Our target is a carrier domain-containing protein from Actinomycetota. The site is a mostly helical surface, where exposed leucines and aromatic side chains sit among charged residues, many of them acidic.

Here is the target sequence: MTPQRARELVEAALTRVAPDADLAALAPDADIREALELDSLDFLTYVETLSESSGCRIEEDDYPAFTTVAGGADFLVAHASAP

And here is the nanobody we start from: EVQLLESGGGEVQPGGSLRLSCAASGFTISKSVMSWYRQAPGKQREWVSTINDGGSINYAESVKGRFTISRDNAKNTLYLQMSSLRAEDTAVYYCAKWDFDDEGGYSFAEVYWGQGTLVTVKP

This is the structural model for those sequences.
Amino acid sequence: MTPQRARELVEAALTRVAPDADLAALAPDADIREALELDSLDFLTYVETLSESSGCRIEEDDYPAFTTVAGGADFLVAHASAP
Amino acid sequence: EVQLLESGGGEVQPGGSLRLSCAASGFTISKSVMSWYRQAPGKQREWVSTINDGGSINYAESVKGRFTISRDNAKNTLYLQMSSLRAEDTAVYYCAKWDFDDEGGYSFAEVYWGQGTLVTVKP
């Protein structure tokens, strides 16, 4: 998966849980839970939506990476590199 | 000790309905983030639905409008009402309890699983 595609998937999943957010104004390393005021249901919905759209299973040990847009995108690039 | 016991699985015709139950012990369902997941043979585990301690609910797009998550706090039991069942709904269904911690700016999450209950939608 390309880095551009990974960012598109992350942002689409965030739009599901924070439809009014200005994601363009969000720094790639900002904590999205604070910046978008996500509760635990929002965060879980975000990572599970992303797991479905990317085909990558995202487990609870992986969640720290998904607290930023950059971290989530990097995870997807690394795990979608299979031939 | 956290324990989750799913029941209510079985065989059903396409278009049919089932209600799954998850009896919980060792914690209070109404104060927890609870989910249903499913896993079809040879597939990765798939999220179905989540209800939080405030009663807010989300569903996977593949089940929205057909499945309803609910709880009975007096019985400490989580439910999944499934309707309009399709062949692709065939799976082992798991109840899950989530614990989220927020220390040092990180999220820690722990999850507790039940044993699962099999749902088979016949052709």

Every structure and outcome we discuss comes from computation, and none has been measured in the lab. Residues are numbered sequentially along each chain, without an antibody numbering scheme.

In the starting model, the binder's CDR2 lies against target Leu41, Leu44 and Thr45, while CDR3 covers target Ser40, Leu44, Glu60 and Tyr63. The framework joins in, with Tyr37 and Trp47 meeting target Glu48. This design is our first running best, and each mutant is built on the running best of the moment.

We begin with N58L, which underperforms the start by a wide margin in silico. In CDR2, Asn58 rests against target Thr45 and hydrogen bonds to it. Leucine is similar in size but cannot make that bond, which may be why the mutant has no reliably predicted binding mode.

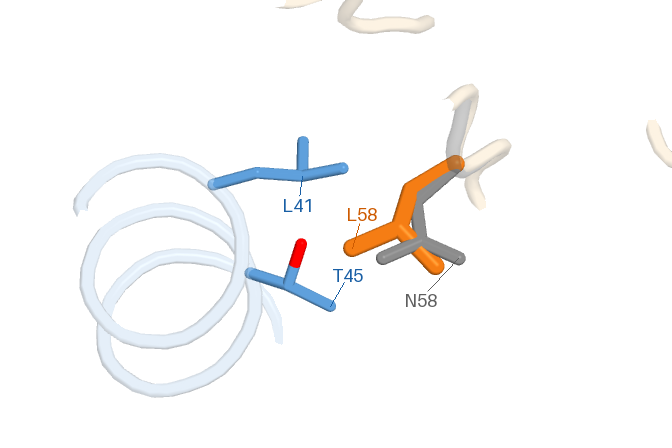
N58L is laid onto the earlier pose, with the old side chain in gray, the new in orange, and target Leu41 and Thr45 in blue. In every panel, a dashed line is a polar contact in that particular model; a bond that most other predictions lack is treated as absent in the text.

Y106R performs on a par with the running best. In CDR3, Tyr106 only grazes target Arg33 and Pro64, and arginine finds no lasting partner. Little seems to be lost or gained, and we keep the starting design.

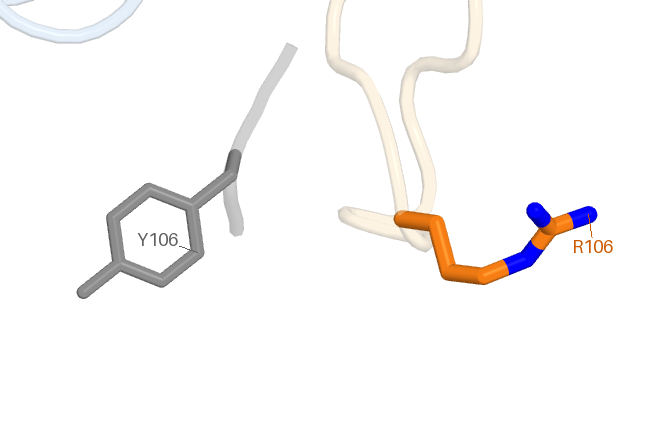
Y106R is shown with the old binder laid onto the new pose and no target residue near enough to draw.

S35D+T50I+S56G underperforms heavily. Binder Thr50 sits against target Leu41 and Leu44, while binder Ser35 and Ser56 lightly brush Leu44 and Leu41, respectively. The mutant cannot be placed with confidence. An aspartate beside a leucine could be costly, but we cannot separate its effect from the others.

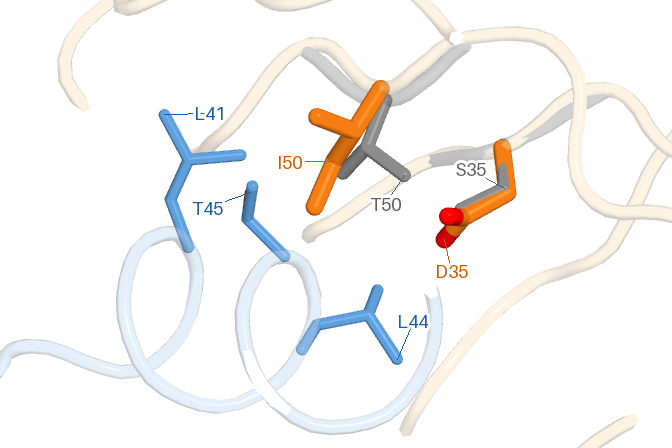
T50I and S35D are laid onto the earlier pose beside target Leu41, Leu44 and Thr45.

With F100M, the design strongly underperforms the running best. Phe100, in CDR3, lies against target Ser40, Leu44 and Tyr63, and with methionine no convincing complex emerges. Both side chains are hydrophobic, so the patch may need the flat, rigid shape of a ring.

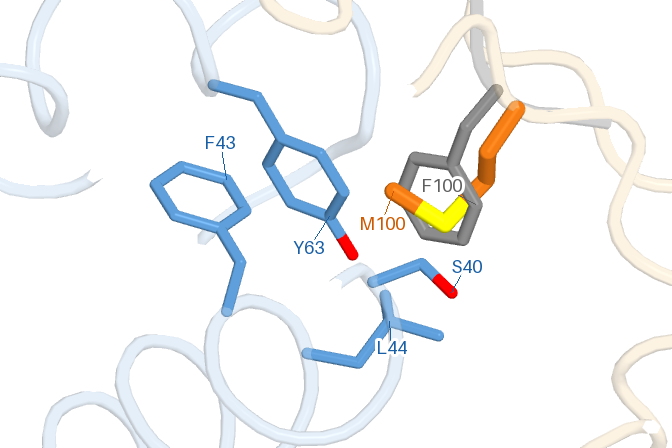
F100M is shown with target Ser40, Phe43, Leu44 and Tyr63.

S56R outperforms the running best in silico. Ser56, in CDR2, hardly reaches target Leu41. Arginine lies against that leucine and forms salt bridges with target Asp39 and Asp42. Its long hydrocarbon stem and charged tip plausibly suit a greasy residue flanked by acids. Although binder Phe100 loses contact with target Tyr63, S56R is carried forward.

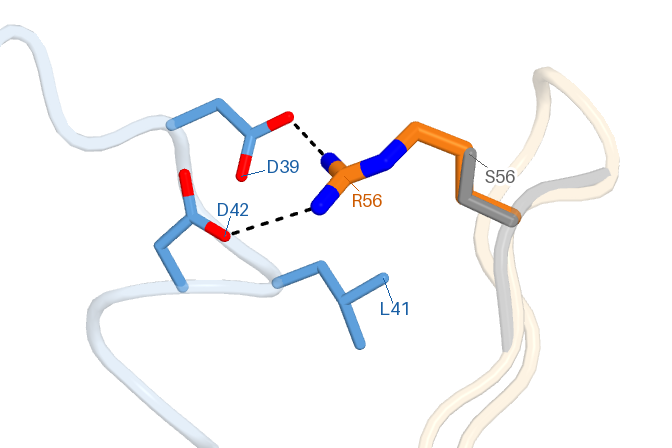
S56R is shown with target Asp39, Leu41 and Asp42.

Now N58L returns on the Arg56 background, and it underperforms severely. The amide that bonds to target Thr45 is gone, and again the binder has no dependable placement. The new salt bridges apparently cannot make up for losing binder Asn58.

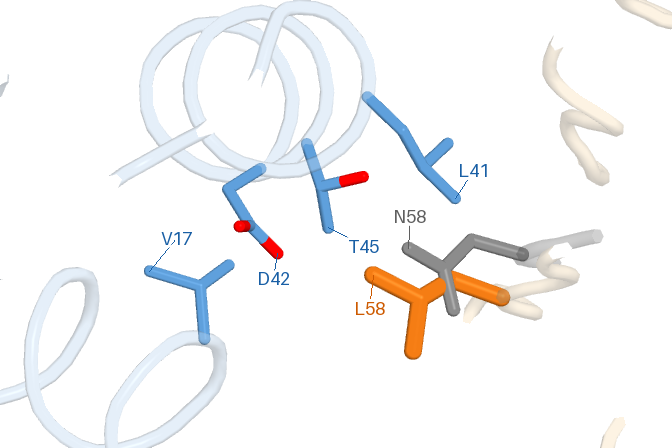
N58L appears with target Val17, Leu41, Asp42 and Thr45.

N52T also underperforms by a large margin. Both asparagine and threonine at this CDR2 position touch target Leu41, but elsewhere binder Trp98 loses contact with target Glu60. A branched side chain might shift how the binder sits, though the contacts do not really explain so large a drop.

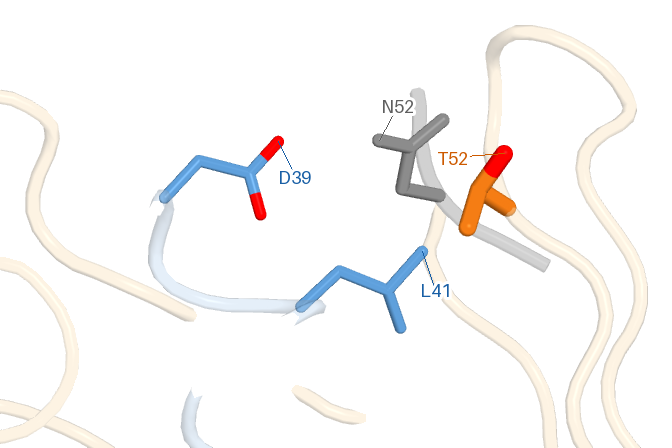
N52T appears beside target Asp39 and Leu41.

Next, S35Y+W98R+A109K greatly underperforms the running best. In CDR3, Trp98 spans target Leu44, Glu60 and Tyr63, and Ala109 also meets that tyrosine. The mutations put positive charges at both positions and a bulky ring at binder position 35, near target Leu44. No trustworthy complex is predicted, perhaps because this largely nonpolar packing is disrupted.

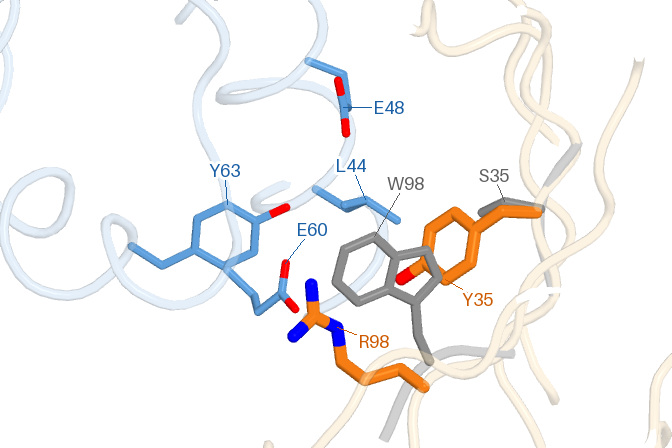
W98R and S35Y are laid onto the earlier pose with target Leu44, Glu48, Glu60 and Tyr63.

R56K+F100N+G105Q underperforms sharply in silico. Lysine keeps the charge of binder Arg56 but lacks its forked tip for engaging target Asp39 and Asp42. The binder also loses the Phe100 ring from target Ser40 and Leu44, and the flexible Gly105 near target Arg33. Its placement becomes uncertain, and we cannot tell whether lysine alone would do.

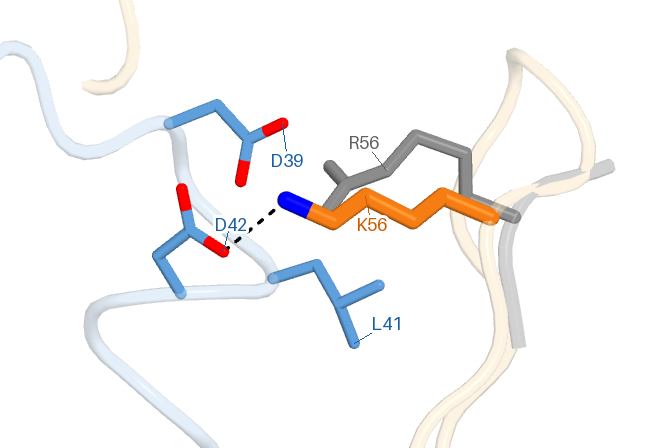
R56K is shown with target Asp39, Leu41 and Asp42.

For N58L+Y106K+S107T, we get a design that far underperforms the running best. Binder Leu58 touches target Leu41 and Thr45 without the old hydrogen bond. In CDR3, faint contacts become firmer: Lys106 meets target Pro64, and Thr107 lies against target Arg33 and Phe43 and hydrogen bonds to target Thr67.

Elsewhere, binder Asn52 gains a hydrogen bond to target Asp39 and binder Phe100 regains target Tyr63, while binder Glu61 loses its salt bridge to target Arg16. The polar losses may outweigh the gains, so added contacts need not mean a better design.

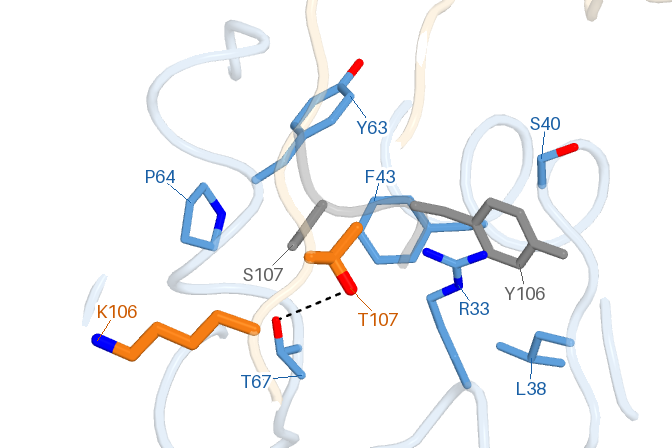
S107T and Y106K appear with target residues including Arg33, Phe43, Pro64 and Thr67.

R56L+N58D+Y106V underperforms heavily. Leucine cannot make binder Arg56's salt bridges, and aspartate replaces the neutral partner of target Thr45 with a negative charge near an acidic patch. Binder Tyr106 has only glancing contacts to lose, with target Arg33 and Tyr63. The CDR2 changes seem the likelier cause, but there is no reliable complex to inspect.

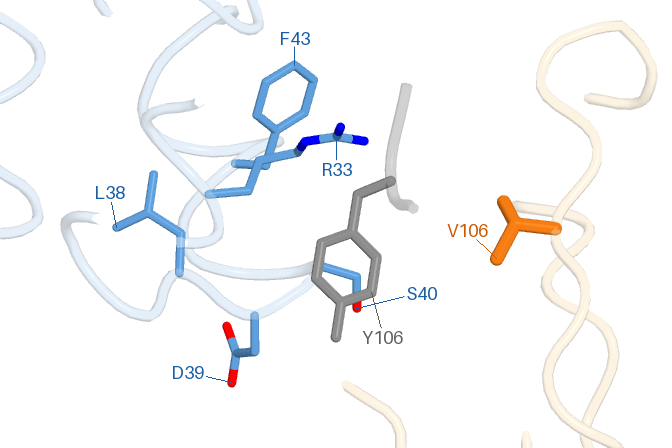
Y106V is laid onto the earlier pose near target Arg33, Leu38, Asp39, Ser40 and Phe43.

V33I+Y106R+F108Y outperforms the running best in silico. Where binder Phe108 only skims target Pro64, Tyr108 settles against target Arg33, Phe43, Tyr63 and Pro64, and binder Phe100 recovers its contact with target Tyr63. In CDR1, Ile33 just brushes target Ser40 and Leu44, as valine does, and binder Arg106 has no stable contact.

Tyr108 is a tempting explanation, since a ring with a polar tip suits a partly aromatic, partly charged surface, and Y106R alone is neutral on the starting design. Still, no mutant isolates F108Y. All three mutations join S56R in the running best.

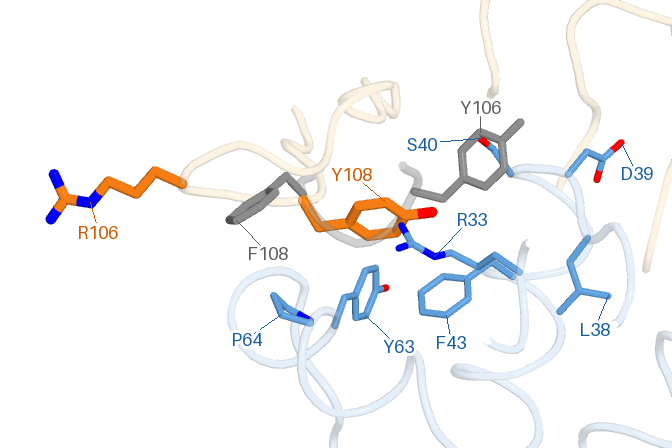
F108Y and Y106R appear with target residues including Arg33, Phe43, Tyr63 and Pro64.

A109K underperforms this running best by a long way. Binder Ala109 tucks against target Tyr63, whereas lysine holds no steady contact, even with acids nearby. Binder Phe100 also loses target Tyr63, and binder Tyr108 loses target Pro64. A small residue here probably lets the neighbouring rings seat properly.

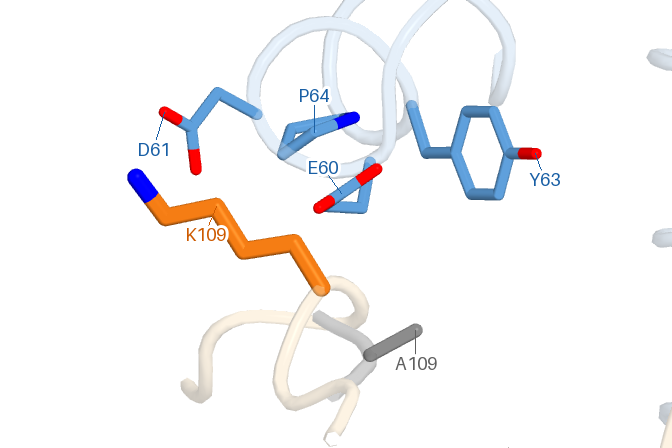
A109K is shown with target Glu60, Asp61, Tyr63 and Pro64.

D53E+R56S+N58L greatly underperforms in silico. Binder Asp53 has no persistent contact to give up, but the other mutations strip CDR2 of its salt bridges to target Asp39 and Asp42 and its hydrogen bond to target Thr45. Those losses could well explain why no clear binding mode is found.

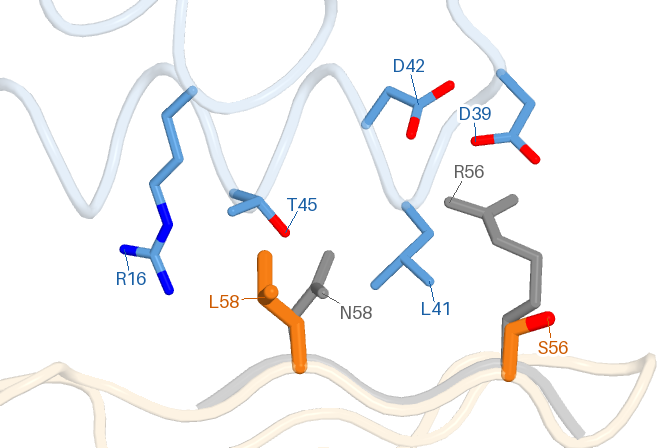
N58L and R56S are laid onto the earlier pose with target Arg16, Asp39, Leu41, Asp42 and Thr45.

Then comes N52Y+N58V+F100L, which underperforms severely. The binder gets a large ring beside target Leu41, loses its polar link to target Thr45, and swaps an aromatic for an aliphatic side chain over target Leu44 and Tyr63. Its position is left unresolved. Each site is sensitive to an earlier single mutation, so any of them could contribute.

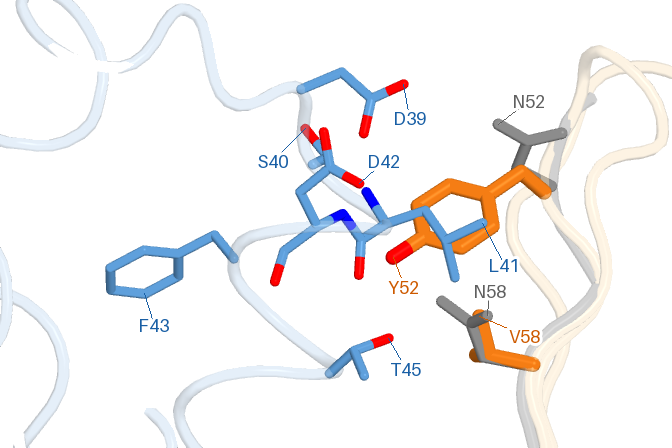
N52Y and N58V are laid onto the earlier pose near target residues including Asp39, Leu41 and Thr45.

T50W+N58Y+Y59W underperforms the running best by a wide margin. Binder Trp50 keeps threonine's leucine contacts, reaches target Glu48 and hydrogen bonds to target Thr45. Binder Tyr58 touches target Val17, Leu41 and Thr45, but its hydrogen bond goes to target Asp42. The backbone bond from binder position 59 to target Arg16 survives.

Binder Ile33 also gains contact with target Ser40, Leu41 and Leu44, yet framework Tyr37 loses both its packing and its hydrogen bond with target Glu48. The larger rings may win their contacts by displacing a more valuable one.

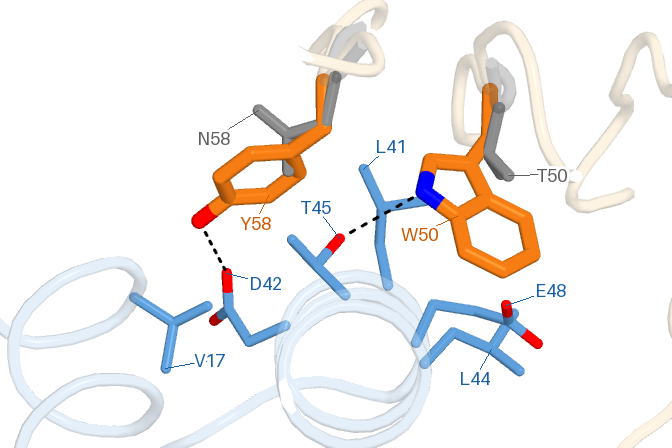
T50W and N58Y appear with target Val17, Leu41, Asp42, Leu44, Thr45 and Glu48.

With T50Y+S107N+Y108Q, the design strongly underperforms in silico. The whole binder docks differently. Its residue 50 leaves target Leu41 and Leu44 for target Asp62, Pro64 and Ala65, hydrogen bonding to the aspartate. Binder Asn107, replacing a serine with no stable contact, and Gln108 merely graze target Ser40 and Leu44. Extra bulk in CDR2 and the loss of the Tyr108 ring may both disfavor the earlier arrangement.

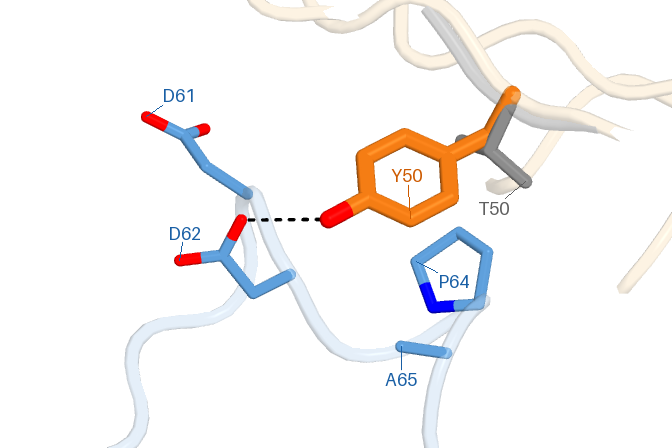
T50Y is shown with the old binder laid onto the new pose, beside target Asp61, Asp62, Pro64 and Ala65.

S35F+N58H+A109W far underperforms the running best. Large rings replace small binder residues next to target Leu44 and Tyr63, and histidine may not reproduce asparagine's bond to target Thr45. Crowding is a reasonable guess, though the predicted complex is too uncertain to confirm it.

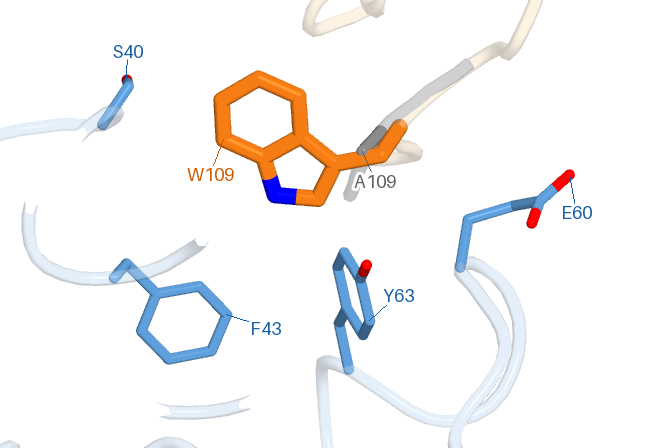
A109W is laid onto the earlier pose with target Ser40, Phe43, Glu60 and Tyr63.

The best design overall is therefore V33I+S56R+Y106R+F108Y. It far outperforms the start in silico, and its interface is predicted with confidence.

Here is its sequence: EVQLLESGGGEVQPGGSLRLSCAASGFTISKSIMSWYRQAPGKQREWVSTINDGGRINYAESVKGRFTISRDNAKNTLYLQMSSLRAEDTAVYYCAKWDFDDEGGRSYAEVYWGQGTLVTVKP

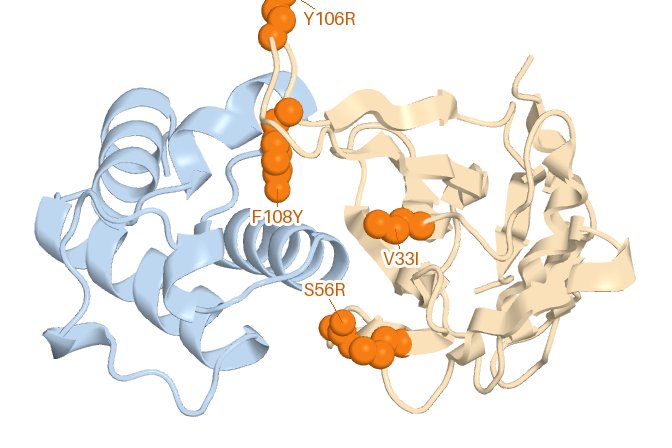
The whole final complex shows the target in pale blue, the binder in pale orange, and the side chains that differ from the start as orange spheres.

So what does this target want from a binder? In CDR2, the predictions favor an arginine at position 56, long enough to lie along target Leu41 and reach target Asp39 and Asp42. They favor keeping Asn58 as the hydrogen bond partner of target Thr45, along with compact Thr50 and Asn52 over the target's leucines.

In CDR3, they favor aromatic side chains. Trp98 and Phe100 cover target Leu44 and Tyr63, with a small Ala109 alongside. Tyr108 extends that cover to target Arg33, Phe43 and Pro64, although its benefit is seen only together with V33I and Y106R. The favored design also keeps framework Tyr37 and Trp47 against target Glu48, and framework Arg45 paired with target Glu59, none of which is tested by a mutation of its own.

As for what to avoid in the binder, the predictions argue against leucine at 58, threonine at 52, loss of the ring at 100 and lysine at 109. Less directly, the combined mutants warn against bulk at 35 and 50. Contacts added at the edge of this site appear to pay only when the central polar bonds and aromatic packing stay largely in place.